Substitutions in a nanobody against a Lactobacillales oxidase-domain protein

The target is a pyridoxamine 5'-phosphate oxidase N-terminal domain-containing protein from Lactobacillales.

Target sequence: MNYSEELEKTFFRISKKGIAVIATSYKDDISIRPVSVVLYDGKIAFQTSTKLLKYQQIKKNPHVALSVDNISIQCIATIKDHPLKEKIFIDLFKNKHKSSFDNYSHMKSNRVIELEPLKIQRWDYIDKEPYIVTLNLKEKTIQKERYQHDLED

Starting nanobody, numbered sequentially along the chain: QVQLVESGGGLVQAGDSLRLACAASGITFDLFEMGWFRQAPGKEREYIARIGVILEYAYYADSVKGRYTISRDNAKNTAYLQMNSLKPEDTANYYCAARDPLISSVAPSSWDYWGQGTQVTVSS

The predicted pose of the binder on its target:
Amino acid sequence: MNYSEELEKTFFRISKKGIAVIATSYKDDISIRPVSVVLYDGKIAFQTSTKLLKYQQIKKNPHVALSVDNISIQCIATIKDHPLKEKIFIDLFKNKHKSSFDNYSHMKSNRVIELEPLKIQRWDYIDKEPYIVTLNLKEKTIQKERYQHDLED
Amino acid sequence: QVQLVESGGGLVQAGDSLRLACAASGITFDLFEMGWFRQAPGKEREYIARIGVILEYAYYADSVKGRYTISRDNAKNTAYLQMNSLKPEDTANYYCAARDPLISSVAPSSWDYWGQGTQVTVSS
């Protein structure tokens, strides 16, 4: 199992889906919601209003998590500029999320949030058996473990 | 209808460079992994390079590593193969191919769409 190939496949699945559920938190306040995402330069990015809870939580705690189907991702967030000033982001976003671009990208309170993935976990089935595949992006490592029920002990 | 059209082949001398292009139509190009294969007379089709969609990671057969560079331009629906330091043994018909990026095999049978090929001839 090759790290680079599996990372590319994972990012392709996220990009093809285009919608991710993001979890944000500050202290004991945890919240989730869907966001429209694009991928570039090894990052996952979306736009949001500075007036919304997810932005306020990210500003105070940049540790976030994403979920897309059977994929979970731990990320560090960076607040960028207005969507229309982020050329790479907005070119991809306009093509992928036309309606959201037309309705919201011009709004003055919007900012781009870039997410750097740190750790990715997938729940895969191989020959009908469950496996957990873990990618560590700092170390560029991949680990595949068969999932075992607690009852096996 | 899916079409892959190669161009840029020709006759060159050993040590020369060529750039091949593969123009795609009838597919959503940014959903497909692109690859290049070659076939010399009397030989089986040989995998030479492939490039992913999102991260654009490039992979090369050992026979061309360091001399060839694969790239893609999603805005133009085109994949490229830059071939440097060409040798007579690089003489072959070069094929562009496309597939679902969720497949890991490099075998020709794992590729869904193929171009008609472009001839590269390297004289000594």
């Amino acid at each position: 199992m090759n790290y680079s190939e599996e990372l590319e496949k994972t990012f392709f699945r996220i990009s093809k889906k285009g919608i991710a559920v993001i979890a944000t938190s500050y202290k004991d306040d945890i919240s989730i919601r869907p966001v429209s995402v694009v991928l570039y330069d090894g990052k996952i990015a979306f736009q949001t209003s500075t007036k919304l809870l997810k932005y306020q939580q990210i500003k105070k705690n940049p540790h976030v998590a994403l979920s897309v189907d059977n994929i979970s991702i731990q990320c560090i967030a960076t607040i960028k500029d207005h969507p229309l000033k982020e050329k790479i982001f907005i070119d991809l976003f306009k093509n992928k999320h036309k309606s959201s671009f037309d309705n919201y990208s011009h709004m003055k309170s919007n900012r781009v949030i870039e997410l750097e993935p740190l750790k990715i976990q997938r729940w895969d089935y191989i020959d009908k058996e469950p496996y957990i595949v873990t990618l560590n992006l700092k170390e560029k490592t991949i680990q595949k473990e068969r999932y075992q029920h607690d009852l096996e002990d | 209808q899916v079409q892959l059209v190669e161009s840029g082949g020709g006759l060159v001398q050993a040590g020369d460079s060529l750039r091949l292009a593969c123009a795609a139509s009838g597919i959503t190009f940014d959903l497909f992994e692109m690859g290049w294969f070659r076939q010399a007379p009397g030989k089986e089709r040989e995998y030479i390079a492939r490039i992913g969609v999102i991260l654009e990671y490039a992979y090369y057969a050992d026979s061309v590593k360091g001399r060839y560079t694969i790239s893609r331009d999603n805005a133009k629906n085109t994949a490229y193969l830059q071939m440097n330091s060409l040798k007579p043994e690089d003489t072959a018909n070069y094929y562009c191919a496309a597939r679902d990026p969720l497949i890991s095999s490099v075998a020709p049978s794992s590729w869904d769409y193929w171009g008609q090929g472009t001839q590269v001839t390297v004289s000594s």

All structures and binding changes described here are computational predictions, not measurements.

Step 1. Changing the nanobody's Ile54 to His in CDR2 and Ser104 to Gly in CDR3 lowers predicted affinity. In the starting design, Ile54 lies against the target's Phe11, Phe12, Ser15 and Leu39 and bonds to Glu8 through its backbone, while Ser104 hydrogen-bonds to the target's Lys9. The variant cannot be placed reliably. Polar histidine may suit that largely hydrophobic patch poorly, and glycine has no hydroxyl to offer Lys9, but either could be responsible. The starting design remains the current lead.

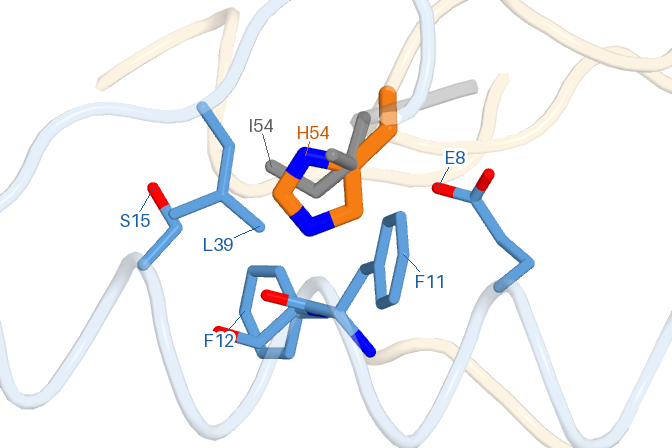
Ile54 to His, laid onto the earlier pose near Glu8, Phe11, Phe12, Ser15 and Leu39, with the old side chain gray, the new one orange and target residues blue. Dashes in these pictures mark polar contacts in a single prediction; the text goes by what most predictions agree on, which may be fewer bonds.

Step 2. With Leu102 to Ala in CDR3, the nanobody is predicted to bind more weakly. Leucine rests against Lys9, Phe12 and Arg13 on a target helix. No dependable pose emerges for the variant, but a methyl group probably cannot cover the same surface. Leu102 stays.

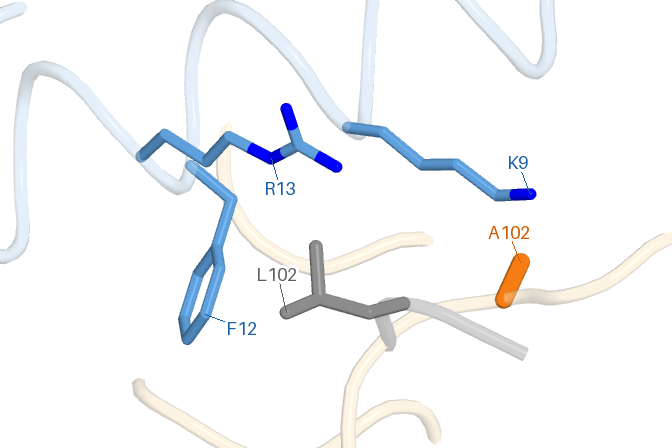
Leu102 to Ala, laid onto the earlier pose beside the target's Lys9, Phe12 and Arg13.

Step 3. Leu31 to Asp in CDR1, together with Gly52 to Phe in CDR2, raises predicted affinity. Asp31 keeps leucine's contact with the target's Phe12 and adds a salt bridge to Lys16. Where glycine only grazed the target's Glu8, Phe52 lies across Ser4, Glu5 and Glu8. The nanobody's Ile54 also gains packing against Glu8, while its Tyr59 loses packing against Glu5. Both the charge pair and the added surface plausibly help, and the two substitutions enter the current lead.

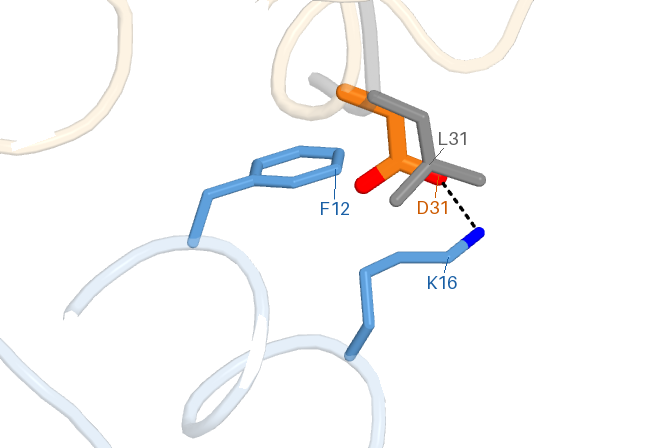
Leu31 to Asp, with the target's Phe12 and Lys16.

Step 4. Pairing Ile54 to Tyr with Leu102 to Glu makes computed binding go down sharply. Both original side chains touch the target's Phe12, and the variant has no trustworthy pose. Tyrosine may be too bulky, and glutamate may be a poor replacement for nonpolar packing despite the target's nearby Lys9 and Arg13. Neither is kept.

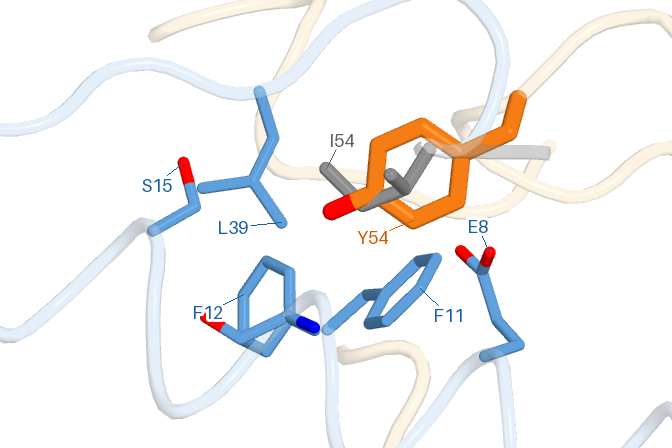
Ile54 to Tyr, laid onto the earlier pose among the target's Glu8, Phe11, Phe12, Ser15 and Leu39.

Step 5. After Glu33 to Ala in CDR1, the modelled interface improves. Neither residue makes a lasting contact with the target, but the nanobody's Glu56 gains a backbone hydrogen bond to the target's Glu8. The benefit seems indirect, perhaps through loop positioning or less negative charge facing the acidic end of the target helix. Ala33 is carried forward.

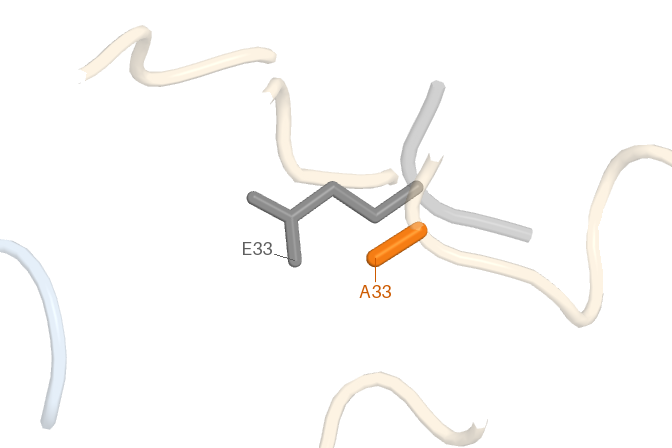
Glu33 to Ala, with no target residue close enough to be drawn.

Step 6. Predicted affinity increases with Arg99 to Gln in CDR3. This position has no stable target contact before or after. Elsewhere in the nanobody, Leu55 loses its packing against the target's Glu8, Glu56 its backbone bond to Glu8, and Tyr59 its bond to the backbone of Glu5. The contacts therefore do not explain the gain. Gln99 joins the current lead.

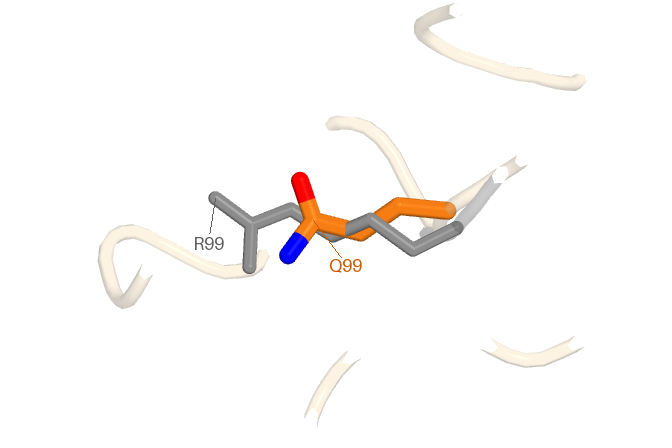
Arg99 to Gln, with no target residue within drawing range.

Step 7. Substituting Arg50 to Tyr in CDR2 leaves computed binding about the same. Arginine forms a salt bridge with the target's Glu5, whereas tyrosine makes no persistent contact. The bridge appears dispensable, possibly because water competes for both charges. With nothing gained, Arg50 stays.

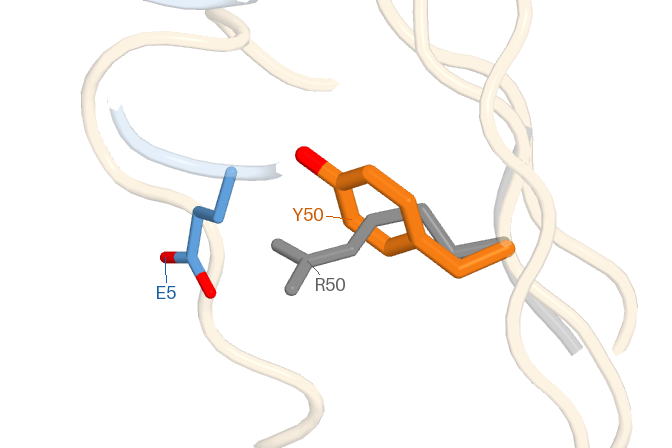
Arg50 to Tyr, beside the target's Glu5.

Step 8. Val53 to Phe and Tyr57 to Asn, both in CDR2, give a design predicted to bind much more weakly. Phe53 loses valine's backbone bond to the target's Glu8 and only brushes Leu39 and Leu92. Asn57 hydrogen-bonds to Glu8 but gives up tyrosine's packing on Ser4 and Glu8. The nanobody's Leu55 gains packing on Glu8, but its Ile54 loses both contacts with that residue and its Phe52 leaves Glu5. The pair seems to unseat the loop and is dropped.

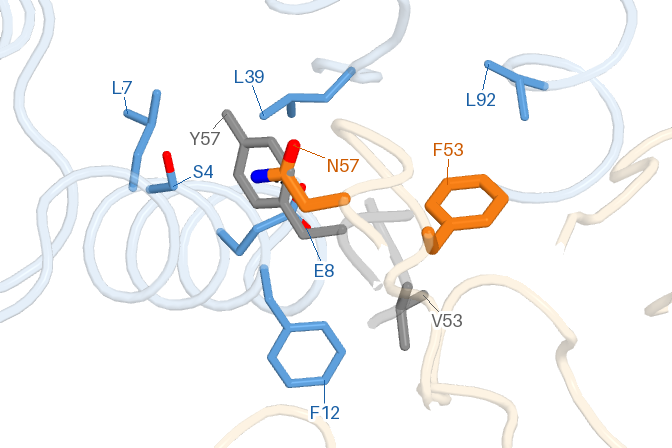
Tyr57 to Asn and Val53 to Phe, with the target's Ser4, Leu7, Glu8, Phe12, Leu39 and Leu92.

Step 9. The modelled interface deteriorates greatly with Phe52 to Asn and Ile54 to Phe. In the current lead, Phe52 covers the target's Glu5 and Glu8, and Ile54 sits against Glu8, Phe11, Phe12 and Leu39. The variant's placement is uncertain. Asparagine offers less packing surface, and a flat ring may not fit where branched isoleucine does, though the two effects cannot be separated. Both substitutions are discarded.

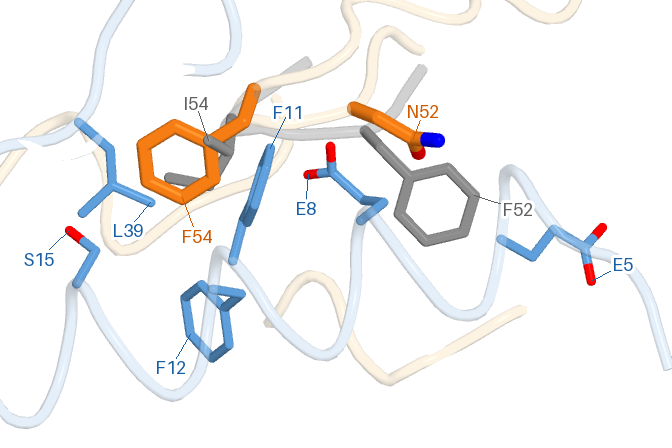
Ile54 to Phe and Phe52 to Asn, with the target's Glu5, Glu8, Phe11, Phe12, Ser15 and Leu39.

Step 10. For Asp31 to Ser, predicted affinity is lower. Aspartate touches the target's Lys16 and pairs with its charge, while serine merely skims Phe12. The nanobody's Leu55 regains packing on the target's Glu8, which does not make up the difference. This single change suggests that the salt bridge is useful, and Asp31 stays.

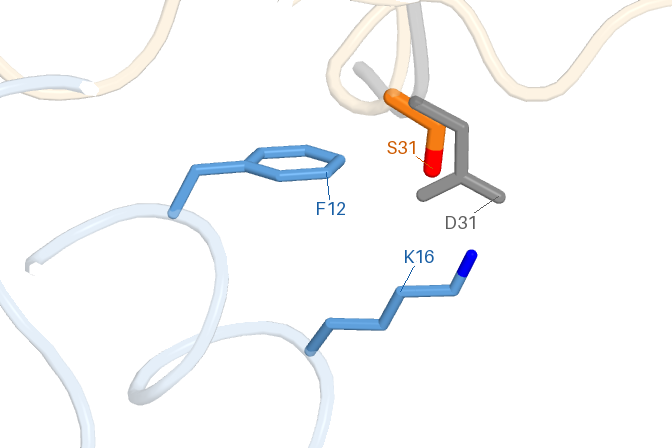
Asp31 to Ser, near the target's Phe12 and Lys16.

Step 11. Combining Pro101 to Arg with Ser104 to Leu in CDR3 greatly decreases predicted affinity. Proline rests on the target's Phe12 and serine bonds to Lys9, while the variant finds no reliable pose. Arginine may loosen the loop and bring positive charge toward a basic stretch of the helix, and leucine's side chain cannot hydrogen-bond. The current lead is unchanged.

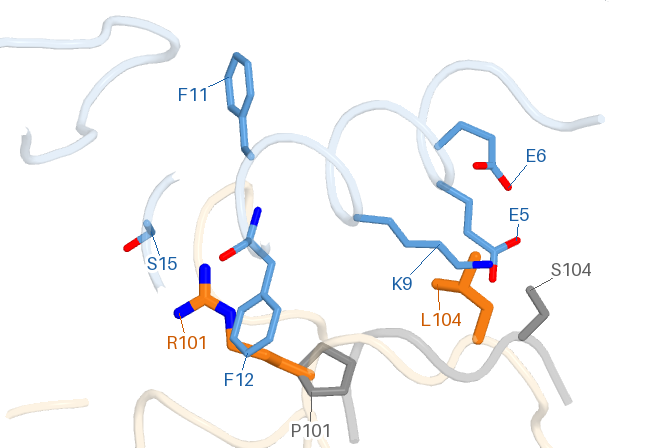
Ser104 to Leu and Pro101 to Arg, laid onto the earlier pose near the target's Glu5, Glu6, Lys9, Phe11, Phe12 and Ser15.

Step 12. With Tyr59 to Leu in CDR2, the nanobody is predicted to bind more tightly. Tyrosine by now only grazes the target's Asn2, Ser4 and Glu5, and leucine grazes Glu5 alone. Its neighbours change more: Leu55 packs against the target's Glu8, Glu56 recovers its backbone bond to Glu8, and Tyr57 gains contact with Glu5, although Ile54 loses packing on Glu8. A smaller side chain may let the loop settle better. Leu59 is adopted.

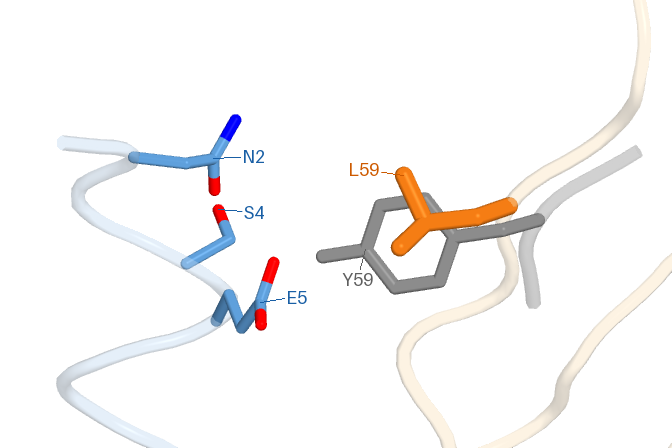
Tyr59 to Leu, with the target's Asn2, Ser4 and Glu5.

Step 13. Phe52 to Trp plus Pro101 to Val leaves predicted affinity far lower. Trp52 still meets the target's Glu5 and Glu8, and Val101 still meets Phe12. However, the nanobody's Val53 loses its backbone bond to Glu8 and its Leu102 comes off Phe12. The larger ring or the loss of proline's rigidity may displace these neighbours, so similar contacts at the changed positions need not mean a similar fit. Neither substitution is retained.

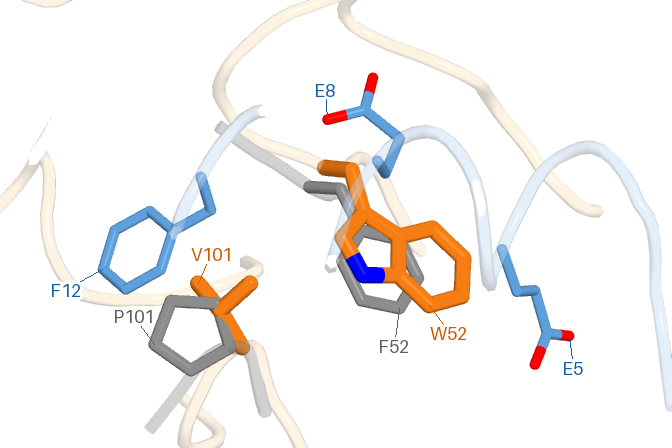
Phe52 to Trp and Pro101 to Val, against the target's Glu5, Glu8 and Phe12.

Step 14. Computed binding goes down steeply with Leu55 to Tyr and Tyr57 to Arg. Leu55 nestles against the target's Leu7, Glu8 and Phe11. Tyr57 covers Ser4, Glu5 and Glu8 and hydrogen-bonds to Asn2, and both nanobody residues bond to Glu8 through their backbones. With no credible pose for the variant, crowding at 55 and the lost ring at 57 are only possible causes. The current lead stands.

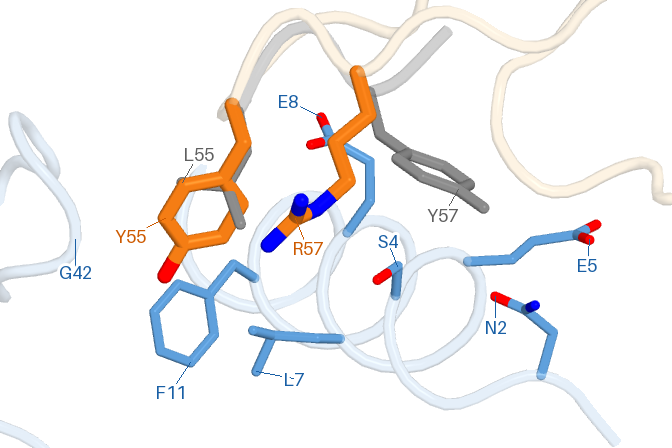
Leu55 to Tyr and Tyr57 to Arg, with the target's Asn2, Ser4, Glu5, Leu7, Glu8, Phe11 and Gly42.

Step 15. Glu56 to Ser and Leu59 to Val together make computed binding go up. Ser56 keeps the backbone bond to the target's Glu8, and Val59 gives up leucine's faint contact with Glu5. No new contact accounts for the gain. Removing a negative charge near Glu8 could ease repulsion, but neither substitution is tested alone. Both enter the current lead.

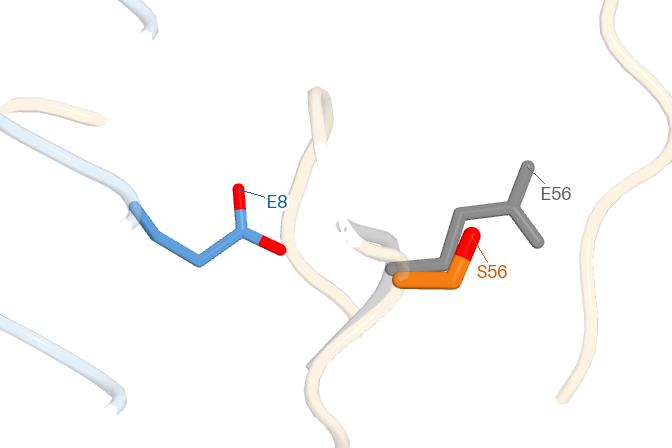
Glu56 to Ser, beside the target's Glu8.

Step 16. Predicted affinity decreases with Asp31 to Val. Valine packs against the target's Phe12 but cannot form the salt bridge to Lys16. The nanobody's Val53 and Ile54 also lose contact with the target's Phe12 and Leu39, respectively. Since both serine and valine fall short, the negative charge is probably what matters, and Asp31 is kept.

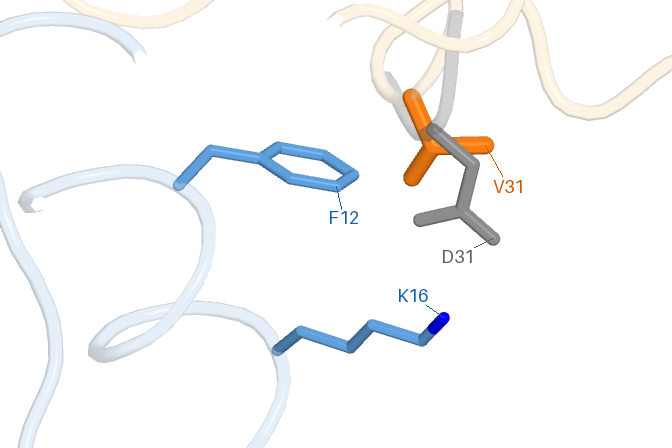
Asp31 to Val, with the target's Phe12 and Lys16.

Step 17. Leu102 to Tyr is predicted to bind far more weakly. Tyrosine keeps contact with the target's Lys9 and Arg13 and adds a hydrogen bond to Arg13, but it no longer packs against Phe12. Alongside the alanine result, this suggests that leucine's size and shape let it reach Phe12, and that a surface hydrogen bond is a poor exchange. Leu102 stays.

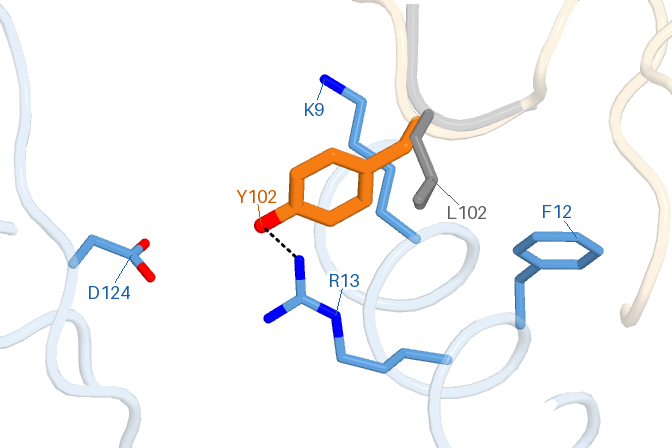
Leu102 to Tyr, with the target's Lys9, Phe12, Arg13 and Asp124.

The best design is the current lead from step 15, carrying Asp31, Ala33, Phe52, Ser56, Val59 and Gln99. Its predicted affinity is far higher than that of the starting nanobody, and its interface is modelled with confidence.

Final sequence: QVQLVESGGGLVQAGDSLRLACAASGITFDDFAMGWFRQAPGKEREYIARIFVILSYAVYADSVKGRYTISRDNAKNTAYLQMNSLKPEDTANYYCAAQDPLISSVAPSSWDYWGQGTQVTVSS

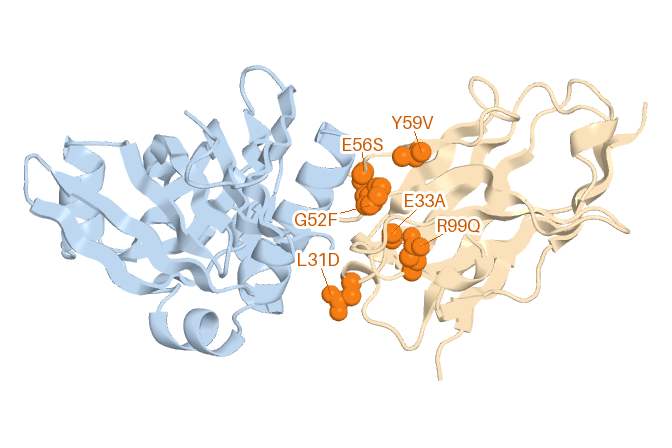
The final complex, with the target pale blue, the nanobody pale orange and side chains that differ from the start as orange spheres.

Against this target, the predictions favor a close fit along the helix running from Ser4 to Lys16. The target's Glu8 anchors CDR2 through hydrogen bonds to the backbone of nanobody residues 53 to 57, with the aromatic Phe52 and Tyr57 packed alongside. The hydrophobic patch formed by the target's Leu7, Phe11, Phe12 and Leu39 is served by compact nonpolar side chains: the nanobody's Val53, Ile54, Leu55, Pro101 and Leu102. Of these, only Leu102 is tested alone, so the evidence for the others comes from paired substitutions.

At the edges, the predictions favor aspartate at nanobody position 31 to pair with the target's Lys16. The nanobody's Ser104 keeps its hydrogen bond to the target's Lys9, while its Arg50 salt bridge to Glu5 appears optional. Uncharged residues at 33, 56 and 99 and a smaller side chain at 59 accompany higher predicted affinity despite little direct side-chain contact. The changes to avoid are those that put large rings or charges in place of the compact nonpolar residues, shrink Leu102, remove the charge at 31, or disturb the CDR2 backbone around the target's Glu8.